The target is the urease accessory protein UreE from Alphaproteobacteria: MTTLPTAHRYHSHGHAAASGRVALTYEDRFLRRKTLLTEEGTRILVDLPKTTSLDHGGVLLLEDGREITVIAAAEPLLQVTAEHLPRIAWHIGNRHTPCQIEDTRLLIQPDHVIKQMLTLLGATVTEVSEPFTPEGGAYGHGRTHGHDHSHPHAHDHAQDHSHNHDGAHSHAHDH

The starting binder is a nanobody, numbered sequentially rather than by an antibody scheme: EVQLVESGGGLVQAGGSLRLSCVASGIFRGFNVAAWYRQPPGNERDWVATIRPGSTNYADSVKGRFTVSRDNAKNTLYLQMNSLEPEDTATYYCWDQKEDIWGQGTLVTVSS

The site centres on the target's strand from Lys34 to Thr38, the following loop and Arg43, with residues 23–25, 74–76 and 129 alongside. All structures and binding outcomes here are computed, not measured in a laboratory. The starting binder is our first working design.

## Trial 1: A35V/N57Y

Binder Ala35, in CDR1, grazes target Leu37, while Asn57, in CDR2, hydrogen-bonds to the target's Glu39 backbone. Is A35V/N57Y expected to keep, gain or lose binding?

Prediction: likely to lose a great deal. No reliable pose emerges. Both replacements are bulkier, so either could crowd the interface.

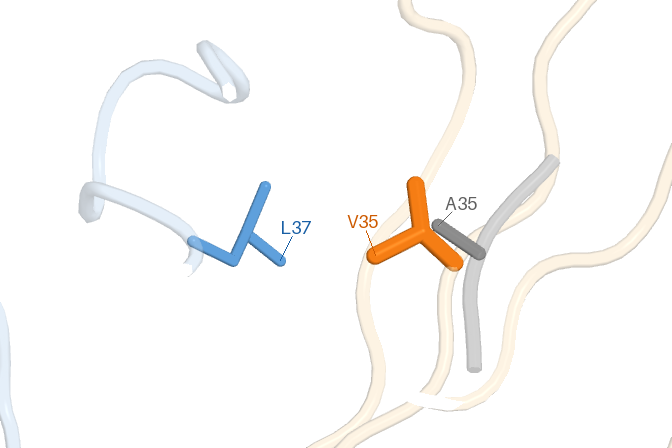
A35V beside target Leu37, with the old side chain gray, the new one orange and target residues blue. Throughout, dashed lines are the polar contacts of just the one model drawn; only those that persist from model to model count as bonds in the text.

## Trial 2: A35L/N57S

The same binder residues, facing target Leu37 and Glu39, now become leucine and serine. Does A35L/N57S enhance predicted binding?

Prediction: no, it sharply reduces it, and the complex is again uncertain. Shrinking residue 57 offers no rescue, hinting that position 35 has little spare room.

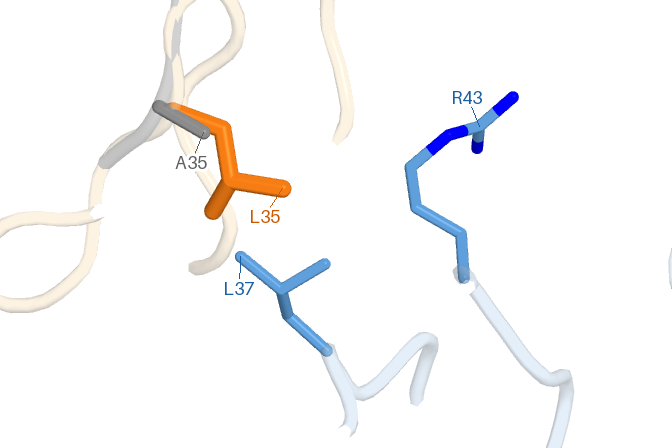
A35L overlaid on the earlier pose, with target Leu37 and Arg43.

## Trial 3: N32T/D100F

Binder Asn32 brushes target Asp28. Asp100, in CDR3, packs against and hydrogen-bonds to target Thr35, and forms a salt bridge with target Arg43. True or false: N32T/D100F changes predicted binding very little.

Prediction: false; it deteriorates greatly, with no dependable pose. Phenylalanine can make neither polar interaction, a plausible cause.

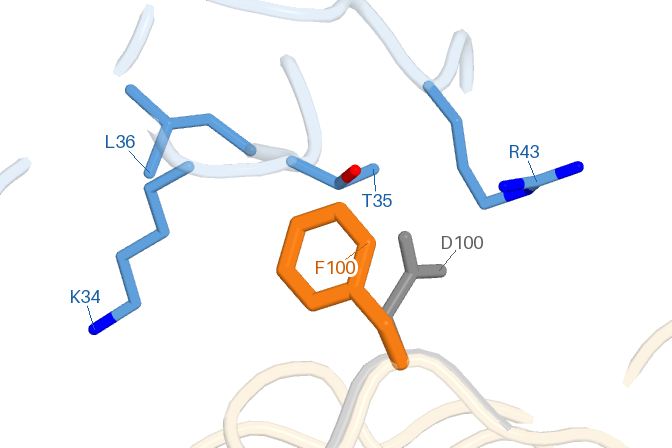
D100F overlaid on the earlier pose, near target Thr35 and Arg43.

## Trial 4: Q97M/D100S

Binder Gln97 rests on target Leu36 and hydrogen-bonds to the Leu37 backbone, while binder Asp100 holds target Thr35 and Arg43. Would you classify Q97M/D100S as affinity-enhancing, affinity-reducing or neutral in the model?

Prediction: strongly affinity-reducing. The binder finds no convincing placement, perhaps because methionine drops the amide and serine drops the charge.

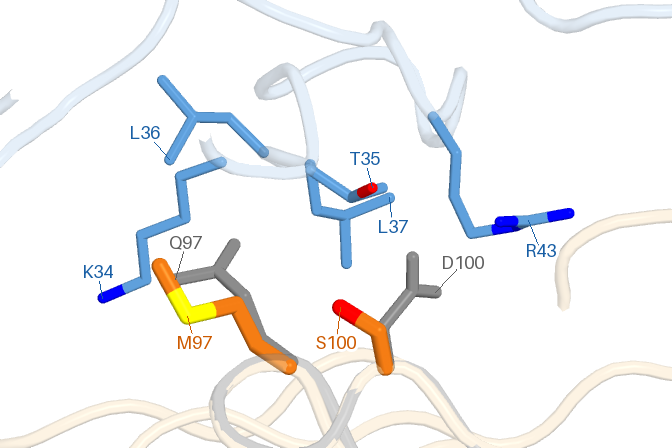
Q97M/D100S overlaid on the earlier pose, with target Lys34 to Leu37 and Arg43.

## Trial 5: V33L/P53L

Binder Val33, in CDR1, has no consistent target contact, and Pro53, in CDR2, only skims target Ala74. Does V33L/P53L raise, lower or preserve computed binding?

Prediction: it raises it, and this becomes the working design. Leu33 reaches target Leu37, a hydrophobic pairing that may explain the gain, while Leu53 still only skims Ala74. Binder Gln97 trades its contacts for a hydrogen bond to the target's Thr35 backbone, and binder Arg52 loses its bond to the Leu37 backbone.

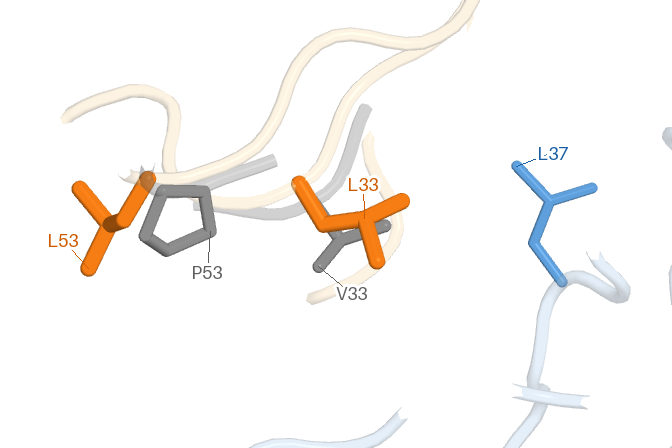
V33L/P53L with target Leu37.

## Trial 6: T50R/D100S

Binder Thr50, in CDR2, lies against target Leu37, and Asp100 pairs with target Thr35 and Arg43. Should we expect T50R/D100S to keep, gain or lose binding?

Prediction: likely to lose heavily, with no trustworthy pose. A long, charged arginine seems ill suited to the leucine, and the salt bridge is also sacrificed.

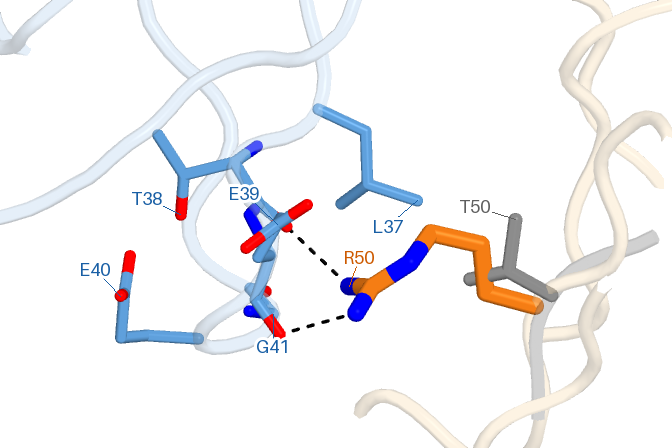
T50R beside target Leu37 to Gly41.

## Trial 7: A35T/L53I

Binder Ala35 and Leu53 lightly touch target Leu37 and Ala74, respectively. Does A35T/L53I enhance modelled binding?

Prediction: no, it falls steeply and the pose is unresolved. Both changes add branching next to the backbone, and even threonine may be too large at 35.

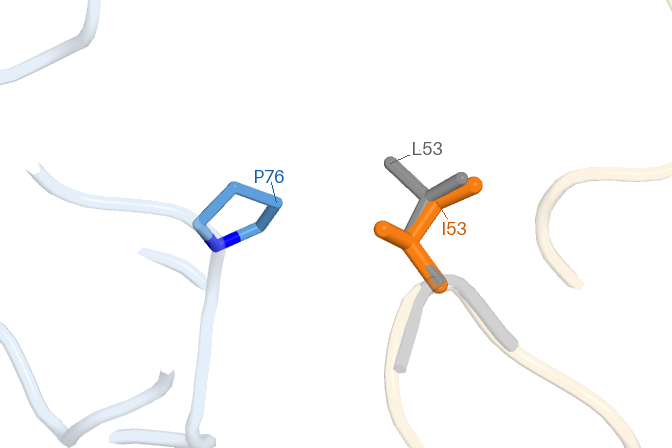
L53I overlaid on the earlier pose, with target Pro76.

## Trial 8: L33R/A35P

Binder Leu33 presses on target Leu37, with binder Ala35 at the edge of that contact. True or false: L33R/A35P leaves predicted binding about the same.

Prediction: false; it is far weaker, without a credible pose. Arginine brings charge to a hydrophobic contact, and proline may distort the binder's strand.

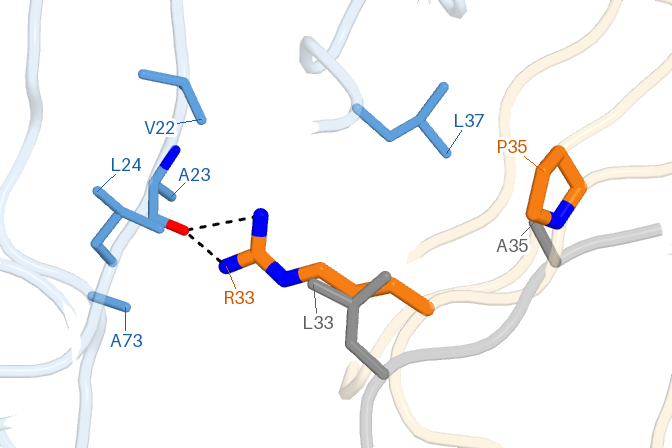
L33R/A35P with target Val22 to Leu24, Leu37 and Ala73.

## Trial 9: R52Y/N57K

Binder Arg52, in CDR2, now only brushes target Ala23 and Leu37, while Asn57 bonds to the target's Glu39 backbone. Is R52Y/N57K modelled as affinity-enhancing, affinity-reducing or neutral?

Prediction: strongly affinity-enhancing, so both changes join the working design. Tyr52 packs against target Leu24, Thr25 and Ala73, and hydrogen-bonds to Asp28 and the Thr25 backbone. Lys57 lies along target Glu39, where its charge may help.

Binder Asn32 also bonds to target Asp28, and binder Leu53 settles against target Thr25 and Glu75. A ring with a polar tip appears to suit this mixed surface, though the pair shares the credit.

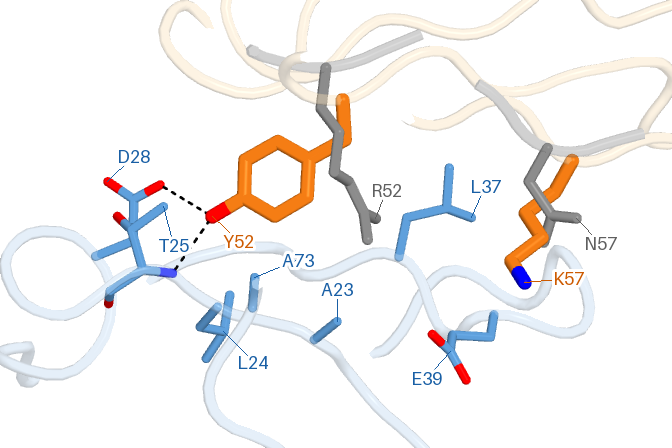
R52Y/N57K with target Ala23 to Thr25, Asp28, Glu39 and Ala73.

## Trial 10: L33V/Y52G

Binder Leu33 covers target Leu37, and Tyr52 spans target Leu24, Thr25, Asp28 and Ala73. Does L33V/Y52G raise, lower or preserve predicted binding?

Prediction: it lowers it greatly. Neither smaller residue keeps a lasting contact, and binder Asn32 lets go of target Asp28. Binder Gln97 regains its original contacts, apparently too little to replace the lost packing.

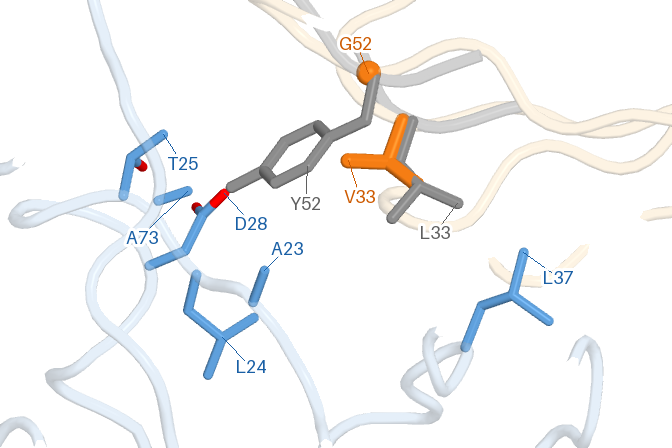
L33V/Y52G with target Leu24, Thr25, Asp28, Leu37 and Ala73.

## Trial 11: L33I/Y52R

Starting again from binder Leu33 on target Leu37 and Tyr52 around target Thr25, is L33I/Y52R expected to keep, gain or lose binding?

Prediction: likely to lose substantially. Ile33 merely grazes target Asp28 and Leu37, suggesting that shape matters as well as hydrophobicity. Arg52 bonds to the backbone of target Ala23 and Leu37 but lacks the ring's packing.

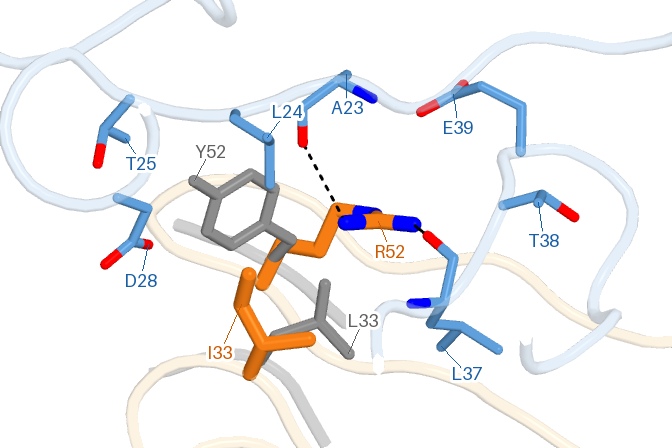
L33I/Y52R with target Ala23 to Thr25, Asp28 and Leu37.

## Trial 12: N32Y/Y52R

Binder Asn32 and Tyr52 both hydrogen-bond to target Asp28. Does N32Y/Y52R enhance computed binding?

Prediction: no, it reduces it considerably. Tyr32 finds no regular partner, and Arg52 bonds only to the target's Ala23 backbone. Losing both links to Asp28, along with Tyr52's packing, is a likely cause.

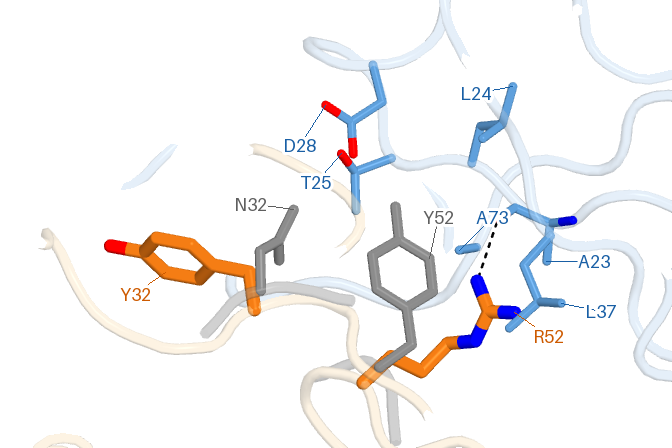
N32Y/Y52R with target Ala23 to Thr25, Asp28 and Ala73.

## Trial 13: Y52A/L53I

Binder Tyr52 covers the patch around target Thr25, and Leu53 rests on target Thr25 and Glu75. True or false: Y52A/L53I has little effect on predicted binding.

Prediction: false; it deteriorates. Ala52 falls short of the target, and Ile53 shifts to target Pro76. The missing ring probably matters, but the contacts don't explain why this loss is milder than with Gly52 or Arg52.

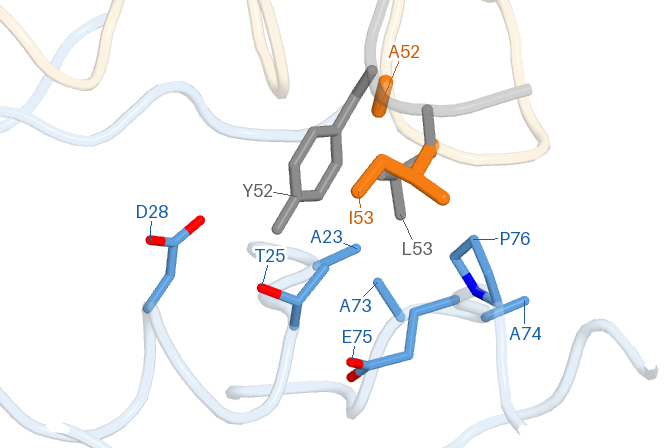
Y52A/L53I with target Thr25, Asp28 and Ala73 to Pro76.

## Trial 14: G54V/S55G

Binder Gly54 and Ser55, in CDR2, make no sustained target contact. Is G54V/S55G predicted to be affinity-enhancing, affinity-reducing or neutral?

Prediction: affinity-enhancing, and both changes enter the working design. Val54 packs against target Ala74, Glu75 and Ser129. Gly55 stays clear but may help the loop turn.

Binder Leu53 gains target Pro76, and binder Gln97 returns to target Leu36 and Leu37. The added packing seems to outweigh the loss of Asn32's bond to target Asp28 and Tyr52's hold on target Leu24 and the Thr25 backbone.

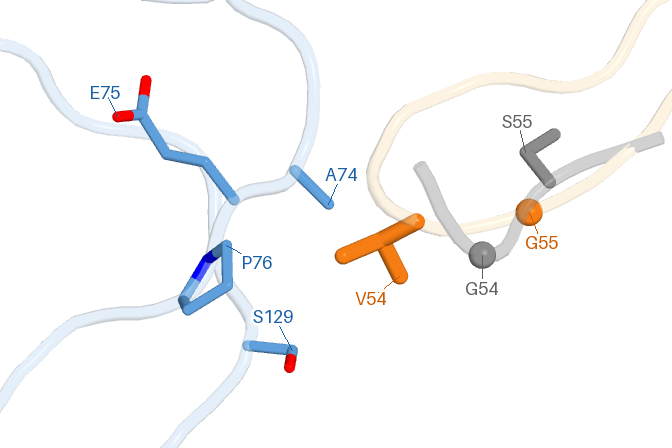
G54V/S55G with target Ala74 to Pro76 and Ser129.

## Trial 15: K57H/D100Y

Binder Lys57 leans on target Glu39, and Asp100 engages target Thr35 and Arg43. Does K57H/D100Y raise, lower or preserve modelled binding?

Prediction: it lowers it drastically, leaving no reliable pose. Like phenylalanine and serine before it, tyrosine lacks the negative charge that Arg43 appears to need.

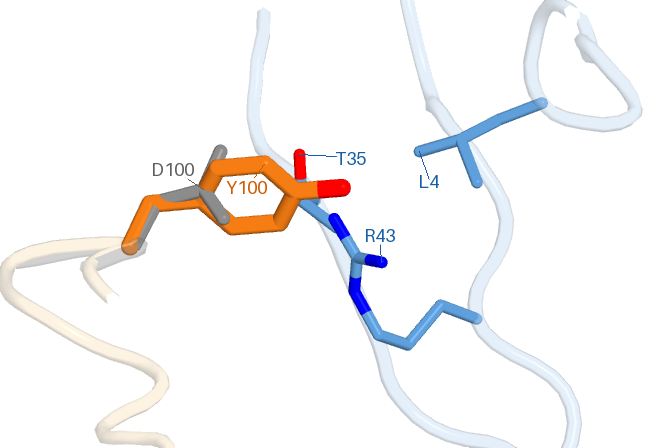
D100Y overlaid on the earlier pose, with target Leu4, Thr35 and Arg43.

## Trial 16: K57H/Q97W

Binder Lys57 contacts target Glu39, while Gln97 packs on target Leu36 and bonds to the Leu37 backbone. Do you expect K57H/Q97W to keep, gain or lose binding?

Prediction: likely to lose binding. His57 stays on target Glu39 and adds a bond to its backbone. Trp97 spreads over target Leu24, Asp28, Lys34 and Leu36, with hydrogen bonds to Lys34 and Thr35.

Yet binder Leu33, Leu53 and Asp100 lose packing on target Leu37, Thr25 and Thr35, respectively, so the large ring may displace its neighbours. Since His57 permits a pose here, Tyr100 looks the likelier culprit in the previous trial.

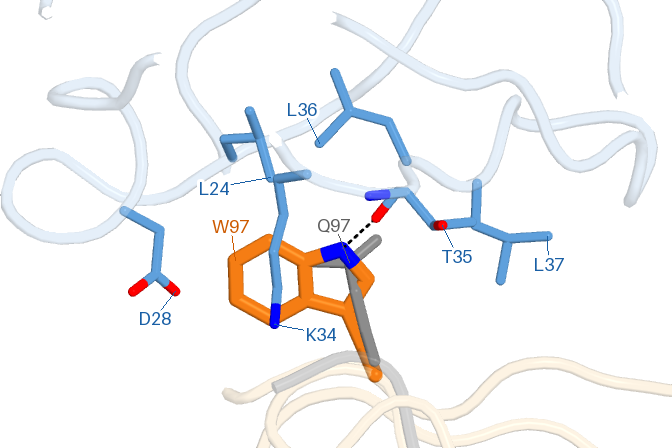
Q97W with target Leu24, Asp28 and Lys34 to Leu37.

## What this target wants

The best design carries V33L/R52Y/P53L/G54V/S55G/N57K. It is predicted to bind far better than the start, with a confidently modelled interface: EVQLVESGGGLVQAGGSLRLSCVASGIFRGFNLAAWYRQPPGNERDWVATIYLVGTKYADSVKGRFTVSRDNAKNTLYLQMNSLEPEDTATYYCWDQKEDIWGQGTLVTVSS

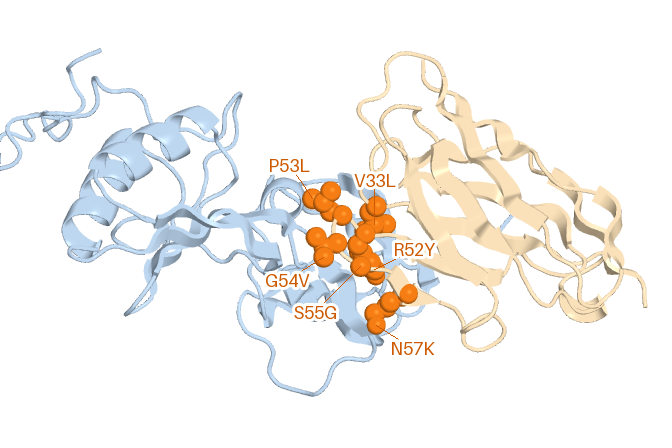
The final complex, with the target pale blue, the binder pale orange and changed side chains as orange spheres.

The predictions favor close packing around target Leu37, supplied by binder Leu33, Thr50 and Trp95, with Gln97 bonding to its backbone. Target Arg43 appears to want an acidic partner, binder Asp100, alongside the aromatic Tyr37, Trp95 and Trp102. Binder Trp47 and Lys57 cover the target's Glu39 to Gly41 loop. These tryptophans and Tyr37 were never varied.

In CDR2, the predictions favor hydrophobic Leu53 and Val54 against target Thr25, Ala74 to Pro76 and Ser129, followed by Gly55. They also favor Tyr52, although it is not among the final interface's principal contacts.

Every change came paired, so individual preferences remain inferences. With that caution, the predictions argue against replacing binder Ala35 or Asp100, putting arginine at 33 or 50, giving up the ring at 52, or adding bulk at 97 at the expense of established contacts.